# Shaping a minibinder for a putative zinc protease

The target is a bacterial putative ATP-dependent zinc protease domain-containing protein.

Target sequence: MSASECIGWREWARLPELGIDAIKVKVDTGARTSALHAFEVKTFMQDGREWVRFRIHPLQNNTELECECVCPVLDRRQVSDSGGHREERVVIQADIEMGGRRWPIEITLTDRETMKFRMLLGRTAMKGLHVDPQASFLLGGNQRESL

Starting binder sequence: GPSKKEEFRIIQRAVNRFQRFANANPGAPEEAIELFRILIAEALAEMIRRGFSAEQVEDAGALLEEILNDYKQEQRRLRRARRLQ

In silico complex, binder last:
């Protein structure tokens, strides 16, 4: 992208490598690293390298659509929530796709769901982007699936 | 030699295609199982063609079979729950 692109405080995204065709992301400028709500997160060793298996419900209020993922672990990272609670999270790398652009990001996995979003987009995922805090879905997502 | 990232992409592509079918066809678990068996075989064959070792192919097969078996067990649980109504 040769010019700055503006996104709303929430957008539709895809994580094509993980088989996630639609996920609503909330911009979180207070967080360095993106976060994805995942359940049944299990790590294991294979040939001297750590892997993680996990499941996701990418749509809000919908447990019928489920994605199963098996990824190499990129890192383990200490993170703090707004209450000062620290926890260690598994980090993966995956491509995000928004507005026809696709690029790799680092994603922490957490089993603590924010009530309104399955995924938060952190600062390291937003290179070259500006955020309009009063706009939603500027990149043309399918708004009929917002529920 | 082939990398762990290549291995991930082959494995996850098979899982993604299976999950897409299963999510779109919740009433057809036997068809989803049969599709996944085909996808597992295709993924392992691709790993062999790309020069993964026999141990790596065997490990990937075991992982994919574990995912398939968990799906089967979940479908048995769902079928049992429906009979109790």
């Amino acid at each position: 992208m040769s010019a700055s692109e503006c996104i709303g405080w929430r957008e539709w995204a895809r994580l094509p490598e993980l088989g996630i065709d639609a996920i609503k992301v909330k911009v979180d400028t207070g967080a360095r690293t993106s976060a994805l709500h995942a359940f049944e997160v299990k790590t294991f060793m294979q040939d001297g390298r750590e892997w993680v298996r996990f499941r996701i419900h990418p749509l809000q209020n919908n447990t019928e659509l489920e994605c199963e993922c098996v990824c190499p672990v990129l890192d383990r990272r200490q993170v703090s929530d707004s209450g000062g609670h620290r926890e260690e999270r598994v980090v993966i790398q995956a491509d995000i796709e928004m507005g026809g652009r696709r690029w790799p990001i680092e994603i922490t996995l957490t089993d603590r769901e924010t009530m309104k979003f399955r995924m938060l987009l952190g600062r390291t995922a937003m290179k070259g982007l500006h955020v309009d805090p009063q706009a939603s879905f500027l990149l043309g997502g399918n708004q009929r699936e917002s529920l | 030699g082939p990398s762990k990232k290549e291995e991930f992409r082959i494995i996850q592509r098979a899982v993604n295609r299976f999950q897409r079918f299963a999510n779109a066809n919740p009433g057809a678990p036997e068809e989803a199982i049969e599709l996944f068996r085909i996808l597992i075989a295709e993924a392992l064959a691709e790993m062999i063609r790309r020069g993964f070792s026999a141990e790596q192919v065997e490990d990937a097969g075991a992982l994919l079979e574990e995912i398939l078996n968990d799906y089967k067990q979940e479908q048995r649980r769902l079928r049992r729950a429906r009979r109790l109504q």

Every structure and binding effect described here is a prediction, and nothing has been measured.

## Helix 1 and the target's Glu68 strand

With the starting binder as the template, what happens if we change valine 15 to isoleucine, where helix 1 rests against the target's Glu68? Predicted affinity is far lower, and the mutant has no reliable placement on the target. Isoleucine is only one carbon larger, and the contacts do not explain so large an effect.

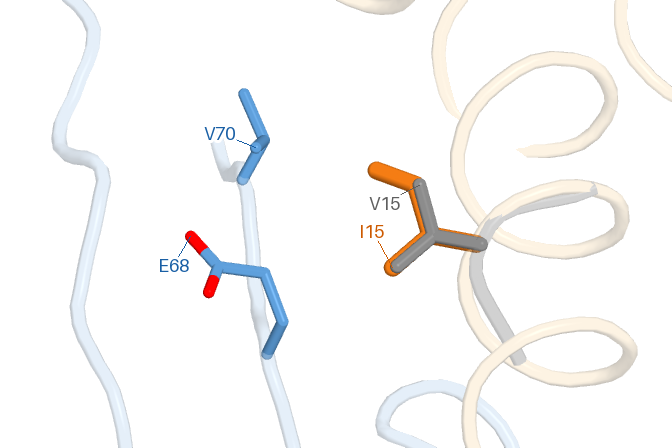
Valine 15 to isoleucine, overlaid on the template's pose, with the old side chain gray, the new one orange and target Glu68 and Val70 blue. These views use one predicted model apiece and draw its polar contacts as dashes; some don't hold up in repeat predictions, and the text doesn't count them.

What about glutamine 19 to glutamate together with asparagine 23 to phenylalanine? The binder's Gln19 lies against target Glu68 and hydrogen-bonds to its backbone, while Asn23 touches target Leu65 and bonds to the backbone of target Glu66. The modelled interface deteriorates sharply, leaving no trustworthy pose. Glutamate may be repelled by this acidic stretch, and a phenyl ring cannot replace an amide's hydrogen bond, so either change could be responsible.

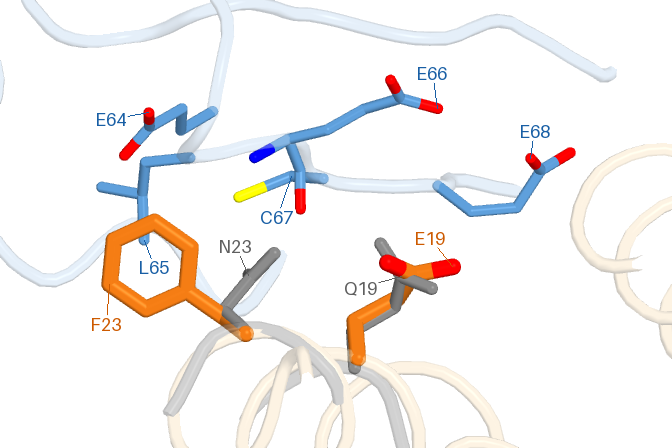
Glutamine 19 to glutamate and asparagine 23 to phenylalanine, overlaid on the template's pose beside target Leu65, Glu66 and Glu68.

How does arginine 20 to tyrosine fare when paired with asparagine 23 to leucine? In the template, Arg20 forms a salt bridge with target Asp21, and Asn23 meets target Leu65 and Glu66. This mutant has much lower predicted affinity and an uncertain position. Tyrosine lacks the positive charge and leucine lacks the amide, which suggests that lost polar contacts are the cost.

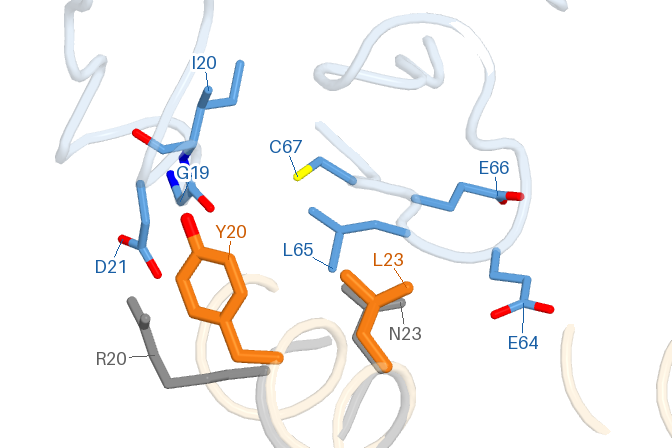
Arginine 20 to tyrosine and asparagine 23 to leucine, superimposed on the template near target Asp21, Leu65 and Glu66.

What follows from glutamate 7 to phenylalanine, beside target Trp51, combined with glutamine 19 to asparagine, at the backbone of target Glu68? The modelled interface deteriorates, though less severely than in the preceding mutants. No dependable pose shows whether the new ring meets the tryptophan. Asparagine keeps the amide but may be too short to reach the target's strand.

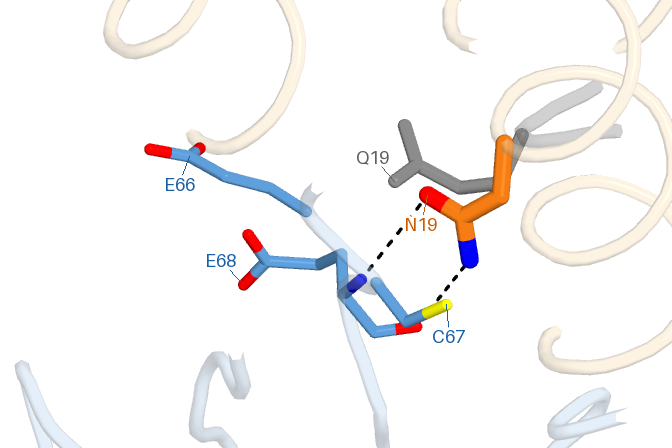
Glutamine 19 to asparagine, with target Glu66, Cys67 and Glu68.

## Helix 3 and the first turns of helix 1

On binder helix 3, what is the effect of isoleucine 67 to phenylalanine, at a residue that lies against target Arg53 and Glu68? Predicted affinity drops a long way, and the binder cannot be placed with confidence. Both side chains are hydrophobic, so shape is the likely issue: a broad, rigid ring may not fit the space that isoleucine occupies.

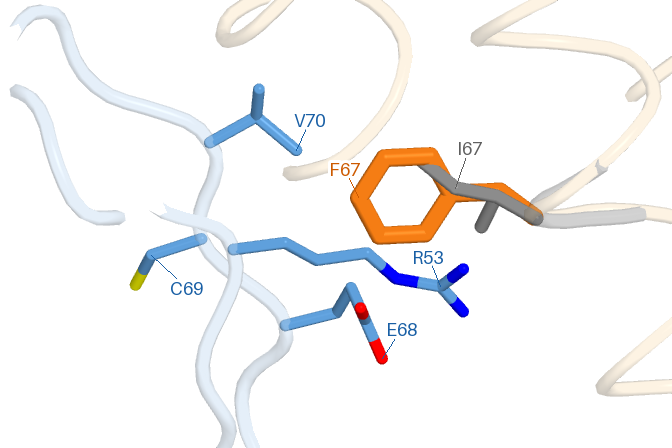
Isoleucine 67 to phenylalanine, overlaid on the template's pose by target Arg53, Glu68 and Val70.

What if we change phenylalanine 8 to histidine and aspartate 70 to glycine? The binder's Phe8 nestles among target Glu17, Leu18, Trp51, Val70, Cys71 and Pro72, and its Asp70 makes a salt bridge with target Arg53. The result is a large deterioration of the modelled interface, with no convincing bound arrangement. Histidine may be too polar for that largely hydrophobic pocket, while glycine removes a charge pair and tends to loosen helices.

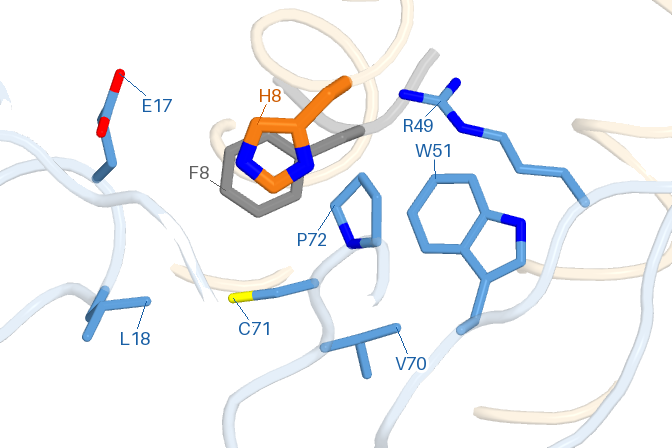
Phenylalanine 8 to histidine, among target Leu18, Trp51, Val70 and Pro72.

How does the binder respond to lysine 4 to asparagine plus arginine 20 to histidine? Its Lys4 leans on target Arg49, and its Arg20 pairs with target Asp21. Predicted affinity is much lower, and the pose is unresolved. Both replacements are shorter and mostly uncharged, so lost reach or a lost salt bridge could account for this.

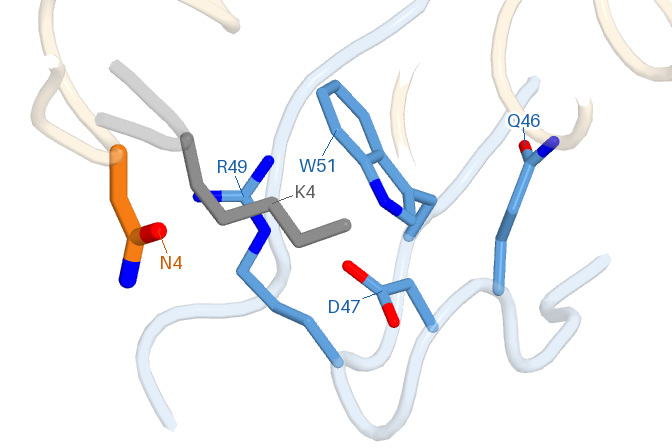
Lysine 4 to asparagine, near target Asp47, Arg49 and Trp51.

And lysine 4 to arginine, next to target Arg49, with asparagine 23 to arginine, next to target Leu65 and Glu66? Predicted affinity is essentially unchanged, so the starting binder remains the template. The binder's Arg23 preserves the asparagine's contacts. Its Arg4 adds a contact with target Pro72 and a hydrogen bond to the backbone of target Glu50, but sits near the like charge of Arg49.

Elsewhere, binder Glu7 and Arg9 gain salt bridges with target Arg49 and Asp95 respectively. However, Arg9 also approaches the target's positive Arg102, and binder Phe8 loses touch with target Trp51. The gains and losses may cancel.

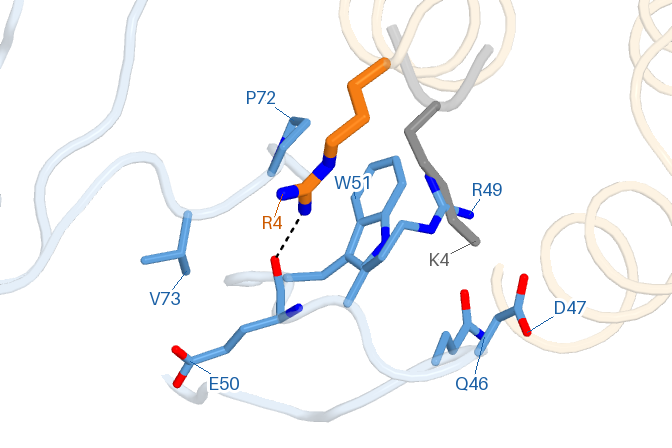
Lysine 4 to arginine, with target Arg49, Glu50 and Pro72.

## Around the target's Gln46, Arg53 and Val70

What comes of aspartate 59 to alanine, where helix 3 touches target Gln46? The modelled interface improves, and this mutant becomes the template. Ala59 still touches Gln46, while binder Gln19 gives up its contact and hydrogen bond with target Glu68 to lie against target Glu66 and Cys67. The aspartate had no salt bridge to the target, so alanine may help by removing an unpaired charge from the interface. It also suits a helix well.

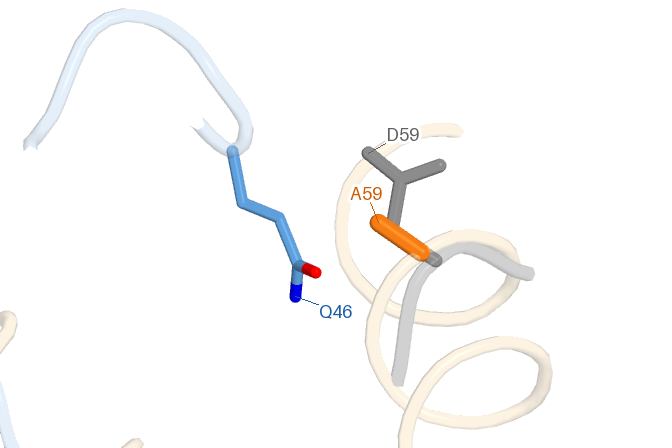
Aspartate 59 to alanine, beside target Gln46.

On this template, what do valine 15 to isoleucine and glutamate 66 to glutamine do together? The binder's Val15 contacts target Glu68, and the binder's own Glu66 only grazes target Arg53. Predicted affinity is higher, and both changes are carried forward. Ile15 reaches target Val70 as well as Glu68, while Gln66 remains at the fringe of Arg53.

Extra hydrophobic contact may contribute, yet the same isoleucine sharply lowers predicted affinity in the starting binder. Its effect seems to depend on its company, whether Ala59, Gln66 or both, and it cannot take the credit alone.

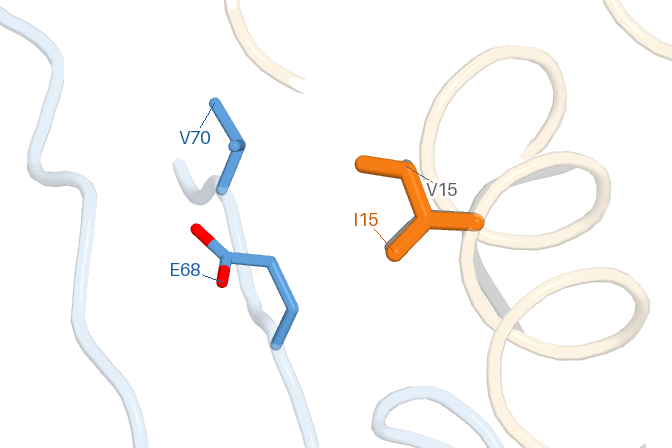
Valine 15 to isoleucine, with target Glu68 and Val70.

## The Trp51 pocket and the turn at target Gly19

What does phenylalanine 8 to leucine do in the pocket lined by target Leu18, Trp51, Val70 and Pro72? The modelled interface deteriorates greatly, and no reliable pose emerges. Because this change comes alone and keeps the residue hydrophobic, it suggests that the pocket needs the size or flat face of the phenyl ring.

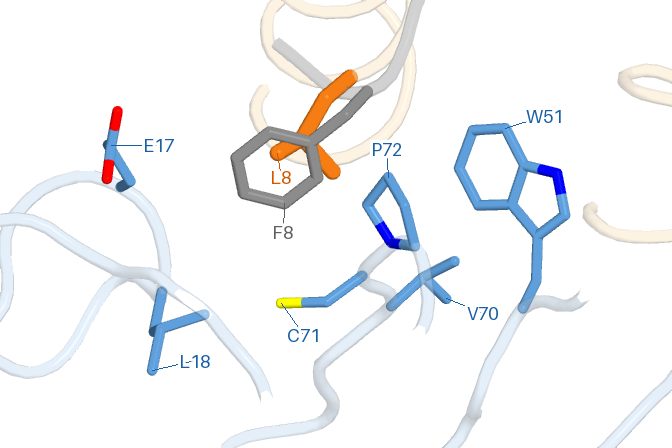
Phenylalanine 8 to leucine, among target Leu18, Trp51, Val70 and Pro72.

Where do glutamate 7 to tryptophan and arginine 20 to histidine lead? The template's Glu7 touches target Trp51 near the like charge of target Asp47, and its Arg20 bridges to target Asp21. Predicted affinity falls steeply. Trp7 lies against target Gln46 and Trp51, but His20 scarcely reaches Asp21. Binder Phe8 also slips from target Glu17 and Leu18, and binder Arg9 loses its salt bridge with Glu17. These losses apparently outweigh new contacts from binder Gln19 to target Glu68 and from binder Gln56 to target Asp47.

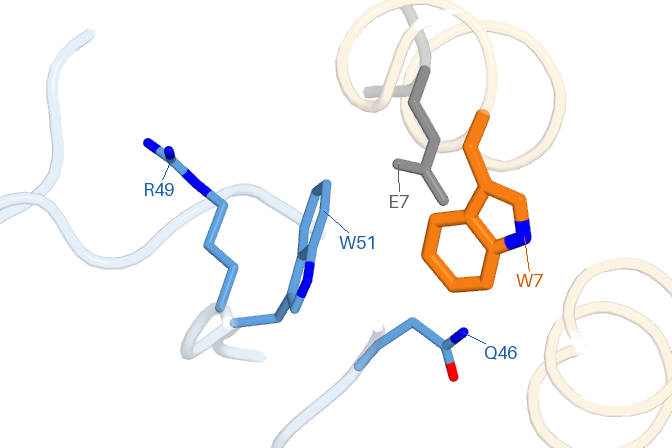
Glutamate 7 to tryptophan, near target Gln46, Arg49 and Trp51.

What about asparagine 16 to aspartate, at a residue that touches target Gly19 and hydrogen-bonds to the backbone of target Glu17? The mutant's predicted affinity is far lower, and its placement is doubtful. Aspartate has almost the same shape but cannot donate a hydrogen bond, and its negative charge probably sits poorly beside backbone carbonyls.

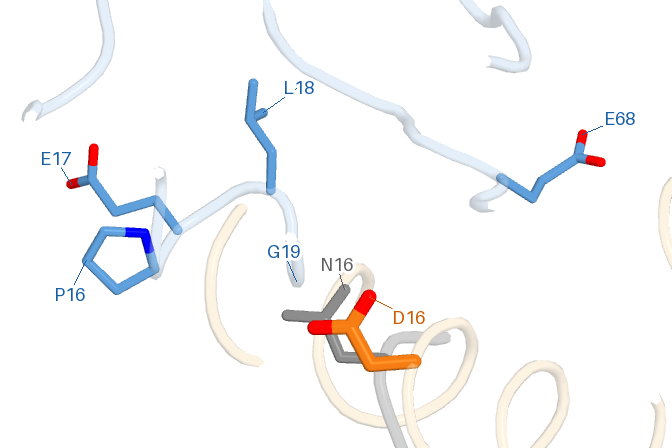
Asparagine 16 to aspartate, with target Glu17, Leu18 and Gly19.

How do phenylalanine 8 to arginine and asparagine 16 to glutamate fare, replacing the ring in the target's Trp51 pocket and the amide at its Glu17 backbone? The modelled interface deteriorates badly, with no credible pose to inspect. Each change plausibly hurts: arginine brings charge into a mostly nonpolar hollow, and glutamate, like aspartate, has no side-chain hydrogen to donate.

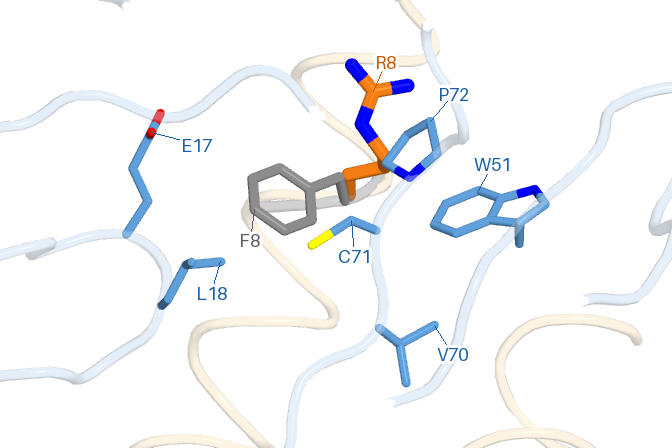
Phenylalanine 8 to arginine, superimposed on the template among target Glu17, Leu18, Trp51 and Val70.

What happens with arginine 9 to proline and asparagine 16 to serine? The binder's Arg9 forms a salt bridge with target Glu17, whose backbone bonds to binder Asn16. Predicted affinity is lower, though the drop is smaller than with either acidic residue at position 16. Pro9 makes no lasting target contact, and Ser16 merely brushes target Leu18 and Gly19.

Binder Glu6 gains a salt bridge with target Arg49 as binder Lys4 leaves it, and binder Gln12 takes over from Phe8 against target Leu18. Proline may distort the helix, and serine may be too short to stand in for asparagine.

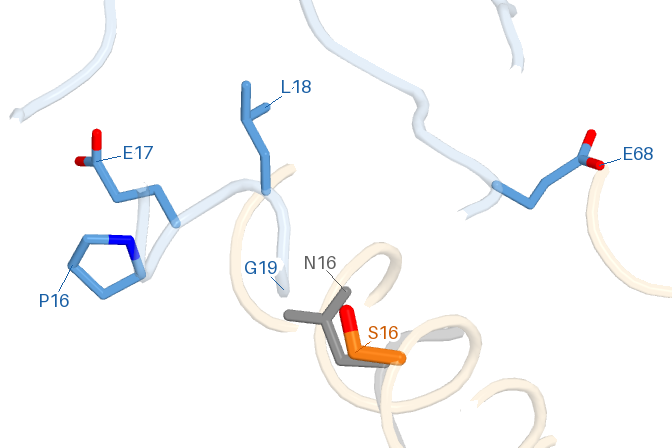
Asparagine 16 to serine, beside target Glu17, Leu18 and Gly19.

## The target's strands from Arg49 to Pro72

What results from lysine 4 to arginine with lysine 5 to phenylalanine? In this template, Lys4 contacts target Arg49 and Pro72, while Lys5 only skims target Gln93. The modelled interface improves, making this mutant the template. Arg4 keeps those contacts and adds a hydrogen bond to the backbone of target Glu50, despite the nearby positive charge of Arg49. Phe5 hardly meets Gln93.

The added bond is a plausible reason for the gain. Still, Arg4 brings no net benefit in its earlier pairing with Arg23, so Phe5 or the altered template may also matter.

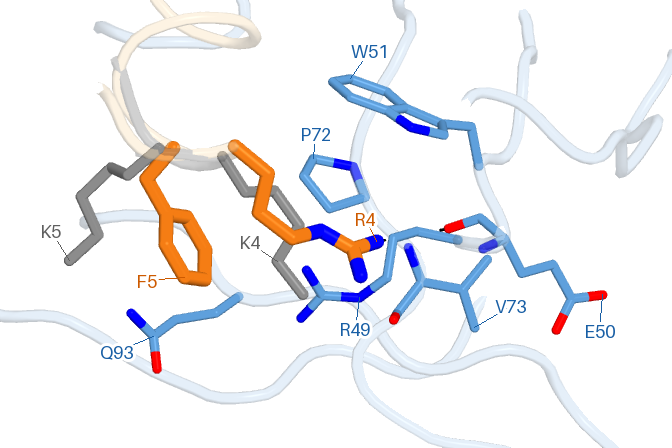
Lysine 4 to arginine and lysine 5 to phenylalanine, with target Arg49, Glu50, Pro72 and Gln93.

What if we change glutamine 12 to alanine and aspartate 70 to leucine? The binder's Gln12 touches target Cys69 and hydrogen-bonds to the backbone of target Glu68 and Val70, while its Asp70 pairs with target Arg53. Predicted affinity is far lower, and the bound position becomes uncertain. Neither new side chain can make those polar contacts, a likely cause, although their shares cannot be separated.

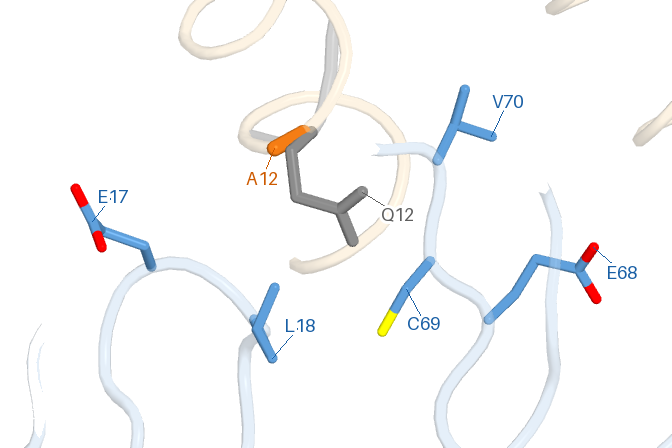
Glutamine 12 to alanine, overlaid on the template's pose by target Glu68, Cys69 and Val70.

## The whole interface

The best design carries lysine 4 to arginine, lysine 5 to phenylalanine, valine 15 to isoleucine, aspartate 59 to alanine and glutamate 66 to glutamine. Its interface is modelled with confidence, and its predicted affinity is far higher than the starting binder's.

Best binder sequence: GPSRFEEFRIIQRAINRFQRFANANPGAPEEAIELFRILIAEALAEMIRRGFSAEQVEAAGALLEQILNDYKQEQRRLRRARRLQ

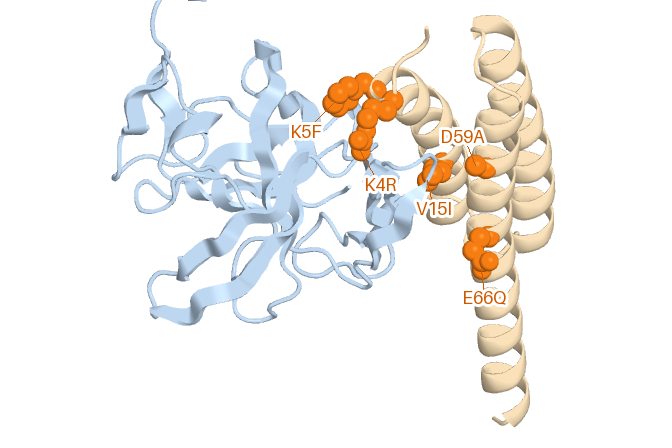
The whole complex, with the target pale blue, the binder pale orange and side chains that differ from the start as orange spheres.

The predictions favor a binder whose helix 1 sets Phe8 into the pocket around target Trp51 and offers hydrogen-bonding side chains to the target's exposed backbone. The binder's Gln12, Asn16, Gln19 and Asn23 fill that role, as does Arg4, and arginine also appears tolerable at position 23. Opposite charges are favored where binder Arg20 meets target Asp21 and binder Asp70 meets target Arg53, although the evidence for both comes from paired changes.

On helix 3, the predictions favor a small, neutral Ala59 and an aliphatic Ile67, alongside the untested Leu63 against target Phe44 and Val70. The binder's Ile15 is favored only in the company of Ala59 and Gln66.

The clearest things to avoid, each shown by a lone change, are leucine at binder position 8, aspartate at 16 and phenylalanine at 67. The paired changes also argue against polar residues at position 8, proline within helix 1, and nonpolar replacements for the amides that bond to the target's backbone.